Side-chain changes in a minibinder for a Spirochaetia cyclic nucleotide-binding protein

Target sequence: MALPFWESMKLGQKDPEQQELEVLKQIPVFDKLPHRALKLVRSLCHVRHFKEGEHIFRTNEPGVGMYIIMEGSVEIYRLHGDTDEEDSMAQFYDGDFFGELALLDDLPRTASARAQGYCRMLGFFRPDLLSLMNRNPRIASIILLNIARITGKRLIKTNERLETMLLEAGKELA

Starting binder sequence: DDDDDDFEDFFRRFLRFADDDDDSDFDPPSALILAFLKSNVRVQLSLVASRLGGKGGGEAIEEIKKALILLFV

The predicted pose of the binder on its target:
Amino acid sequence: MALPFWESMKLGQKDPEQQELEVLKQIPVFDKLPHRALKLVRSLCHVRHFKEGEHIFRTNEPGVGMYIIMEGSVEIYRLHGDTDEEDSMAQFYDGDFFGELALLDDLPRTASARAQGYCRMLGFFRPDLLSLMNRNPRIASIILLNIARITGKRLIKTNERLETMLLEAGKELA
Amino acid sequence: DDDDDDFEDFFRRFLRFADDDDDSDFDPPSALILAFLKSNVRVQLSLVASRLGGKGGGEAIEEIKKALILLFV
């Protein structure tokens, strides 16, 4: 006989939802949510499965929400304007998320997302956030503040890059 | 040159830089966050077009383009 039944159950017999809650807890979009709020968010999420090469979404599609990778990897890419060449923009893996600004508005997707191998993901979509806003506006406000914080930090980094480029251009002109 | 036009046109089309009436169907906090983000991007696009794009700012312009594409994916 291998391990005692009790020890086998103890060694990671967490159900899939418990593992998913642990991933959601790590996601900056859900930072500072208490456990009961994470359970509520999970209950609003939609499980999605993708095969190798299957698209999660394509460039120019209206954004519907964010995706959180539970298992697998996703490539973000664009086509070069004059050719059919693919420009790889990013690679995302287990525990990564993308598309969160689509929670705010239905803006067209700026790039395509494609599964590399089998992917299992949670989708959290704009109707889910709006439903949460109506039922528990305090939780929804925390999520919106987190989105603002994440995107604000990314914009600050981009502005710092732009400022450096402006300083370099000014030195060449002077 | 063509890179400057493509960069600015790309984001004008995708972000729908329109007046405030276009956001009336969403909750006010979401609309304010998005308006702030769009305003910041508009400033960045203007700076690139006026100061860097005419100089063929190559690698750095592509980094900013990629960062903005990923931010709004």

The site combined a largely hydrophobic helical surface of the target with neighboring strands and loops. The starting binder's second helix ran from target L104 past L155 to L166. Its third helix lay along target T158 and M165 and reached I76 and M89, while its first helix met the loops around target D105 and T110. All structures and binding effects here, however plausible, were computed rather than measured. Each mutant was built on the best design so far, called the incumbent, and every change refers to a binder residue.

The first mutant was A49E, at a second-helix position with no lasting target contact. It was predicted to be about as good a binder as the incumbent, and was not kept. The glutamate found no partner either, although some contacts shifted elsewhere. The position probably lay far enough from the target to tolerate a charge.

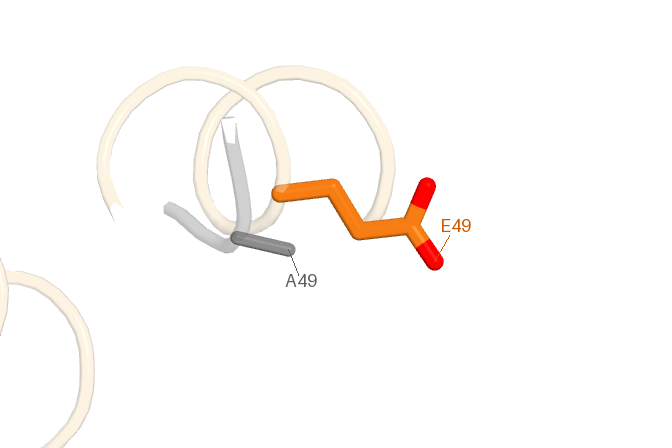
A49E, with no target residue near enough to draw; close-ups show old side chains in gray, new ones in orange and target residues in blue. Here and below, any dashes link polar atoms that lie close in one sampled model; a bond that most other predictions lack is treated as absent in the text.

In L15K/L37T, L15 of the first helix had only grazed target L107, whereas L37 of the second had rested against target L101, T151 and L155. Next to the incumbent, this mutant was predicted to bind far worse. It could not be placed reliably on the target. A short, polar threonine would plausibly cover that hydrophobic patch poorly, but the lysine may also have contributed.

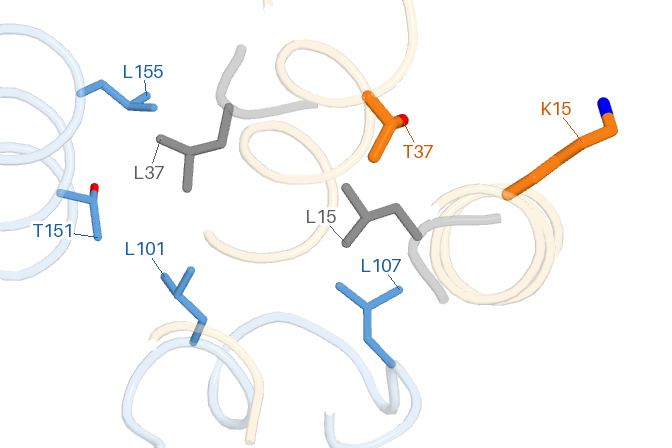
L15K/L37T overlaid on the incumbent's pose, with target L101, L107, T151 and L155.

R16N replaced a first-helix arginine that formed salt bridges with target D105 and D106 and leaned on L107. The modelled interaction kept roughly the incumbent's strength, and the change was set aside. The asparagine made no persistent target contact, so the salt bridges apparently added little, as often happens when charges are exposed to water.

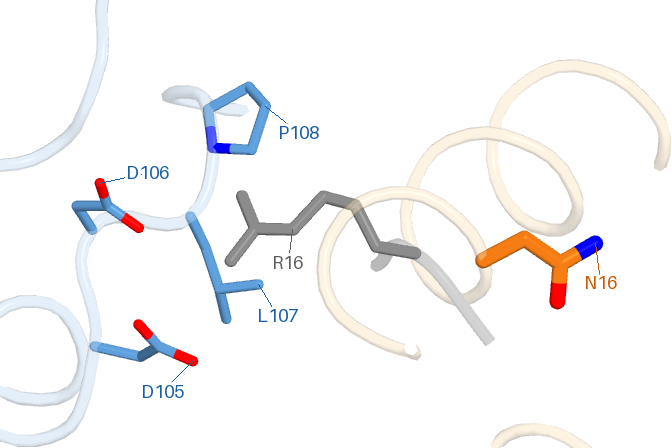
R16N beside target D105, D106, L107 and P108.

F10Q exchanged a first-helix ring that lay against target R78 and T110. This form was predicted to perform worse than the incumbent. Its position on the target was uncertain. A flexible, polar glutamine probably could not replace the broad nonpolar face of phenylalanine.

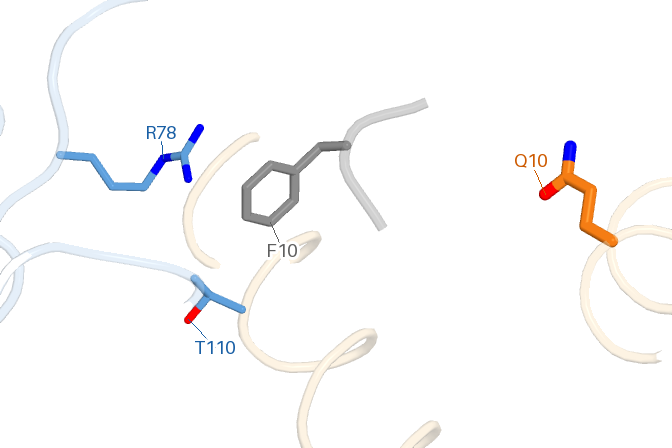
F10Q overlaid on the incumbent's pose, with target R78 and T110.

L37T/Q44K altered two second-helix residues: L37, on the target's L101, T151 and L155 patch, and Q44, which hydrogen-bonded to target N159 and touched L162. The predicted binding comparison gave a large advantage to the incumbent. No dependable arrangement of the complex emerged. Lost hydrophobic cover and a disturbed hydrogen bond were both plausible causes.

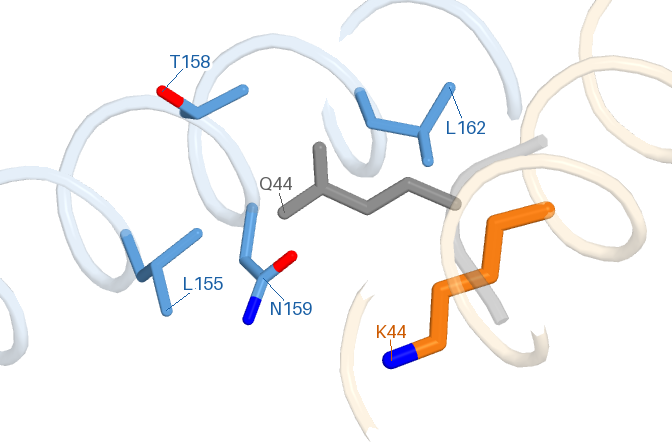
Q44K from L37T/Q44K, overlaid on the incumbent's pose, with target L155, T158, N159 and L162.

Q44K was then tried alone, replacing only that partner of target N159 and L162. It was predicted to be a worse binder than the incumbent, and again the placement was unclear. Glutamine's neutral amide can both donate and accept hydrogen bonds, whereas lysine only donates and would bring a charge close to nonpolar residues. The drop was smaller than with L37T/Q44K, suggesting that L37T carried a cost of its own.

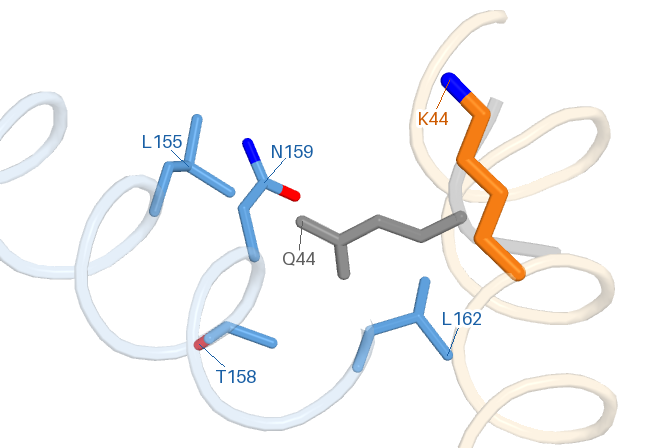
Q44K overlaid on the incumbent's pose, with target L155, T158, N159 and L162.

In D23E/L34I/Q44K, loop residue D23 had sat near the like-charged target D105, second-helix L34 had touched target D105 and L107, and Q44 had bonded to target N159. This mutant was expected to bind worse than the incumbent. Its contacts could not be read with confidence. Q44K alone could account for the result, so little was learned about the other changes.

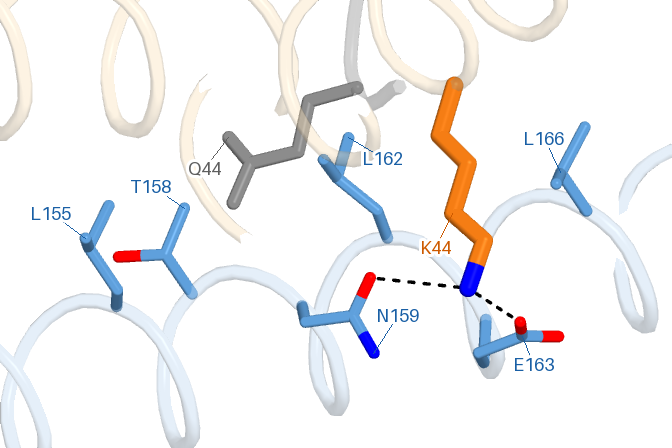
Q44K from D23E/L34I/Q44K, with target L155, N159, L162 and their neighbors.

D25F/L34I/N40S changed a loop aspartate that had no regular target partner, the leucine touching target D105 and L107, and a second-helix asparagine lying against target L155. The modelled interaction gained strength, and this mutant became the incumbent. The binder shifted on the target. F25 reached target R126 and L130, I34 met L104, and S40 made no lasting contact. Binder F17 also settled against target D105 and L107, while F10 lost its contact with target R78. New hydrophobic contact from the loop may have helped, but no single change could be credited.

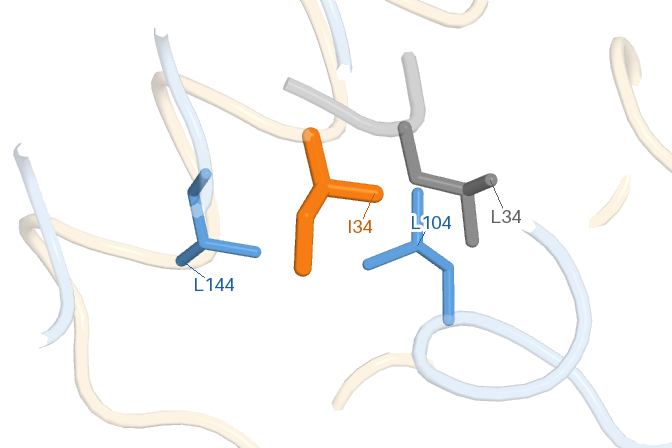
L34I with target L104 and L144, the earlier binder overlaid on the new pose.

F25L replaced the new loop ring that touched target R126 and L130. This form was predicted to perform better than the incumbent and took its place. Leucine kept the L130 contact and gave up R126, while binder F26 also reached target L130 and binder V48 met target L162. The smaller hydrophobic side chain may have let the loop sit more snugly.

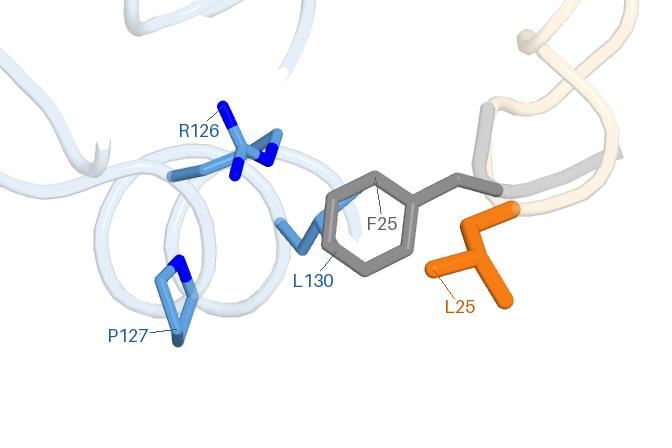
F25L beside target R126, P127 and L130.

In D20S/I34Y, loop residue D20 had been close to the like-charged target D105, and I34 had nestled against target L104 and L144. Predicted binding heavily favored the incumbent. The mutant had no well-defined position on the target. Removing a repulsive charge seemed unlikely to hurt, so a bulky tyrosine crowding the leucines was the likelier cause, though neither change was tried alone.

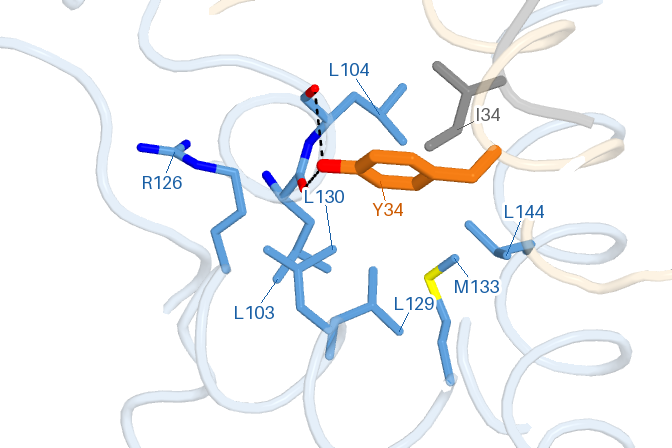
I34Y among target L103, L104, L129, M133 and L144.

E63V replaced a third-helix glutamate lying against target R161 and M165. The mutant was predicted to be about as good a binder as the incumbent, and was not carried forward. Valine touched the same target residues, which suggested that a negative charge was not essential beside R161.

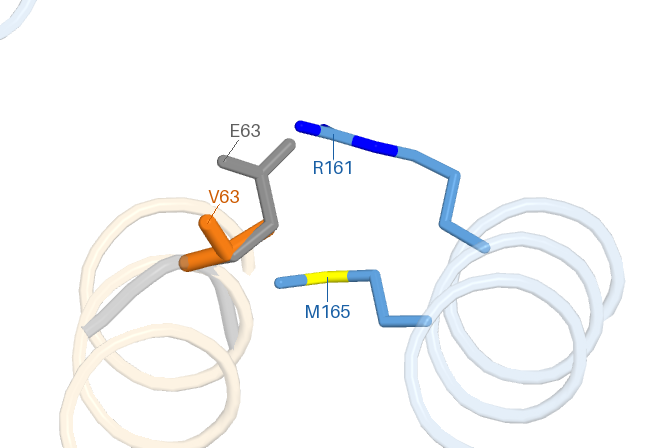
E63V beside target R161 and M165.

F14L/I64V trimmed two hydrophobic residues: first-helix F14, which touched target T110, and third-helix I64, which touched target L162. Next to the incumbent it was predicted to bind better, so both changes were kept. L14 only brushed target L107, but V64 met both T158 and L162. Binder A60 gained contact with target M165, while binder L71 lost target L101. The shorter valine perhaps let the third helix settle closer, although its effect could not be separated from that of F14L.

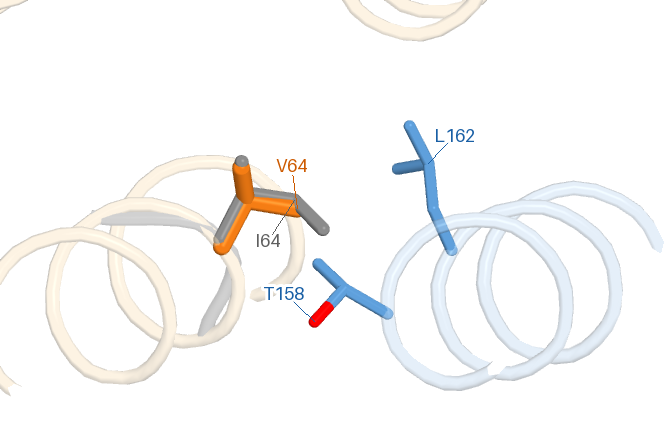
I64V beside target T158 and L162.

In D19L/Q44K/K55I, neither first-helix D19 nor loop residue K55 had a consistent target contact. Q44 by now lay against target L155 and I156 and hydrogen-bonded to N159. The modelled interaction lost a great deal of strength against the incumbent, and no trustworthy pose was found. Lysine probably suited this partly nonpolar niche poorly, though the other changes may have added to the loss.

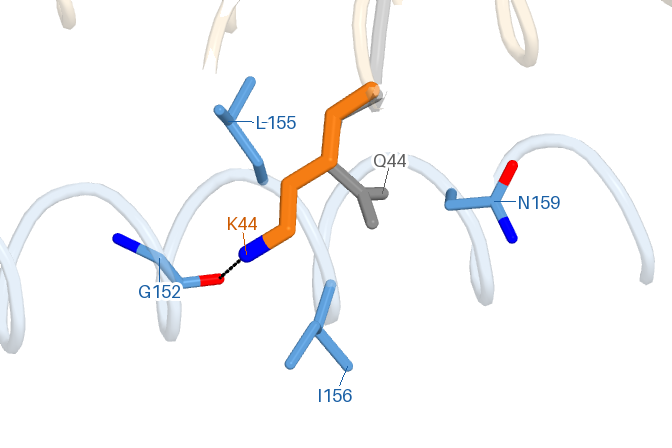
Q44K from D19L/Q44K/K55I, with target G152, L155, I156 and N159.

F11A/D21G changed a first-helix residue and a loop residue, neither in steady contact with the target. This form was predicted to perform worse than the incumbent. A11 stayed clear of the target and G21 just grazed target D105. Binder F17 lost target L107 and binder A60 lost target M165, although L71 regained target L101. The changed residues' own contacts did not explain the result; weaker packing within the binder or a floppier loop might have been responsible.

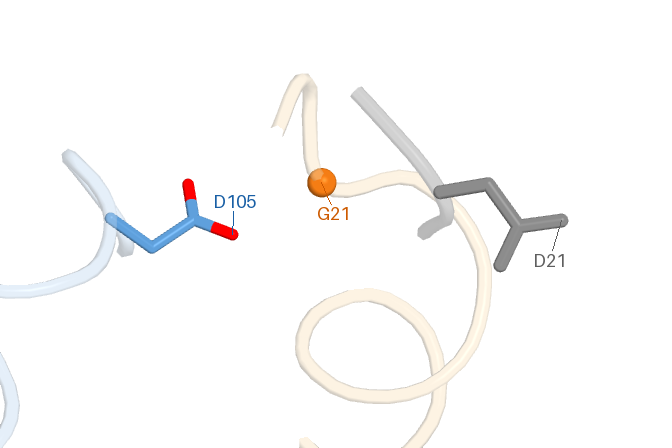
D21G near target D105, the earlier binder overlaid on the new pose.

In D23E/Q44K/K66R, D23 no longer had a target partner, Q44 occupied its niche by target L155, I156 and N159, and third-helix K66 lay on target M89. The computed binding comparison gave a wide advantage to the incumbent. The mutant's placement was unresolved. D23E and K66R both preserved charge, leaving Q44K the main suspect without clearing them.

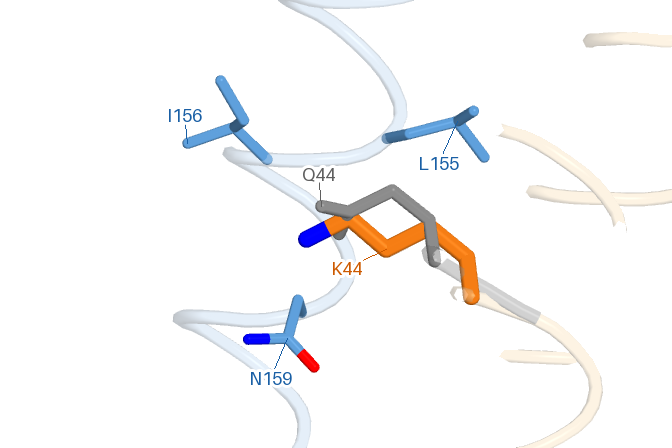
Q44K from D23E/Q44K/K66R, with target L155, I156 and N159.

F11A/V41A/Q44K changed F11, which had no stable target contact, second-helix V41, which touched target L155, and Q44, which touched the same leucine and bonded to N159. It was predicted to be a far worse binder than the incumbent, with no convincing pose. Shrinking V41 while putting a charge at position 44 may have spoiled the fit around target L155, and F11A could also have contributed.

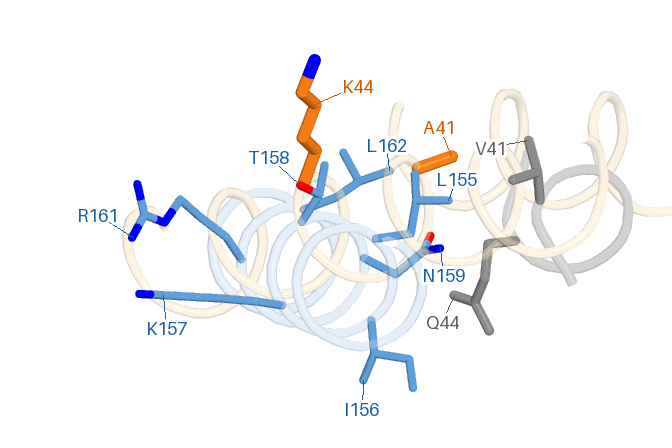
V41A and Q44K overlaid on the incumbent's pose, with target L155, I156, N159 and L162.

The best design overall was therefore the incumbent left by F14L/I64V, which differed from the start by F14L/D25L/L34I/N40S/I64V. It was predicted to bind far better than the starting binder, and its interface was modelled with confidence.

Final binder sequence: DDDDDDFEDFFRRLLRFADDDDDSLFDPPSALIIAFLKSSVRVQLSLVASRLGGKGGGEAIEEVKKALILLFV

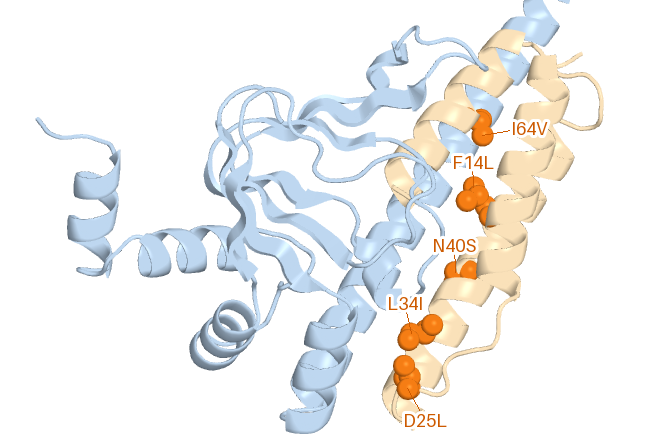
The whole final complex, with the target in pale blue, the binder in pale orange and side chains that differ from the start as orange spheres.

For this target, the predictions favored hydrophobic side chains of fitting size along its helices: binder L25 on target L130, I34 on L104 and L144, L37 on L104, I147 and A148, and V64 on T158 and L162. Of these, only position 25 was changed alone, with leucine preferred to phenylalanine. They also favored phenylalanine at binder position 10, by target T110, and a neutral glutamine at 44, hydrogen-bonding to target N159. The binder's I69, L70, L71 and V73 covered target M89, I76, L155 and F57, with I69 and V73 adding backbone hydrogen bonds to target T110, but none of them was varied.

Charge at binder positions 16, 49 and 63 made little predicted difference. The predictions argued most directly against lysine at 44 and glutamine at 10. On evidence from combined changes, they also disfavored threonine at 37, a bulky tyrosine at 34, and the F11A/D21G pair, even though the residues that pair replaced had no steady contact with the target.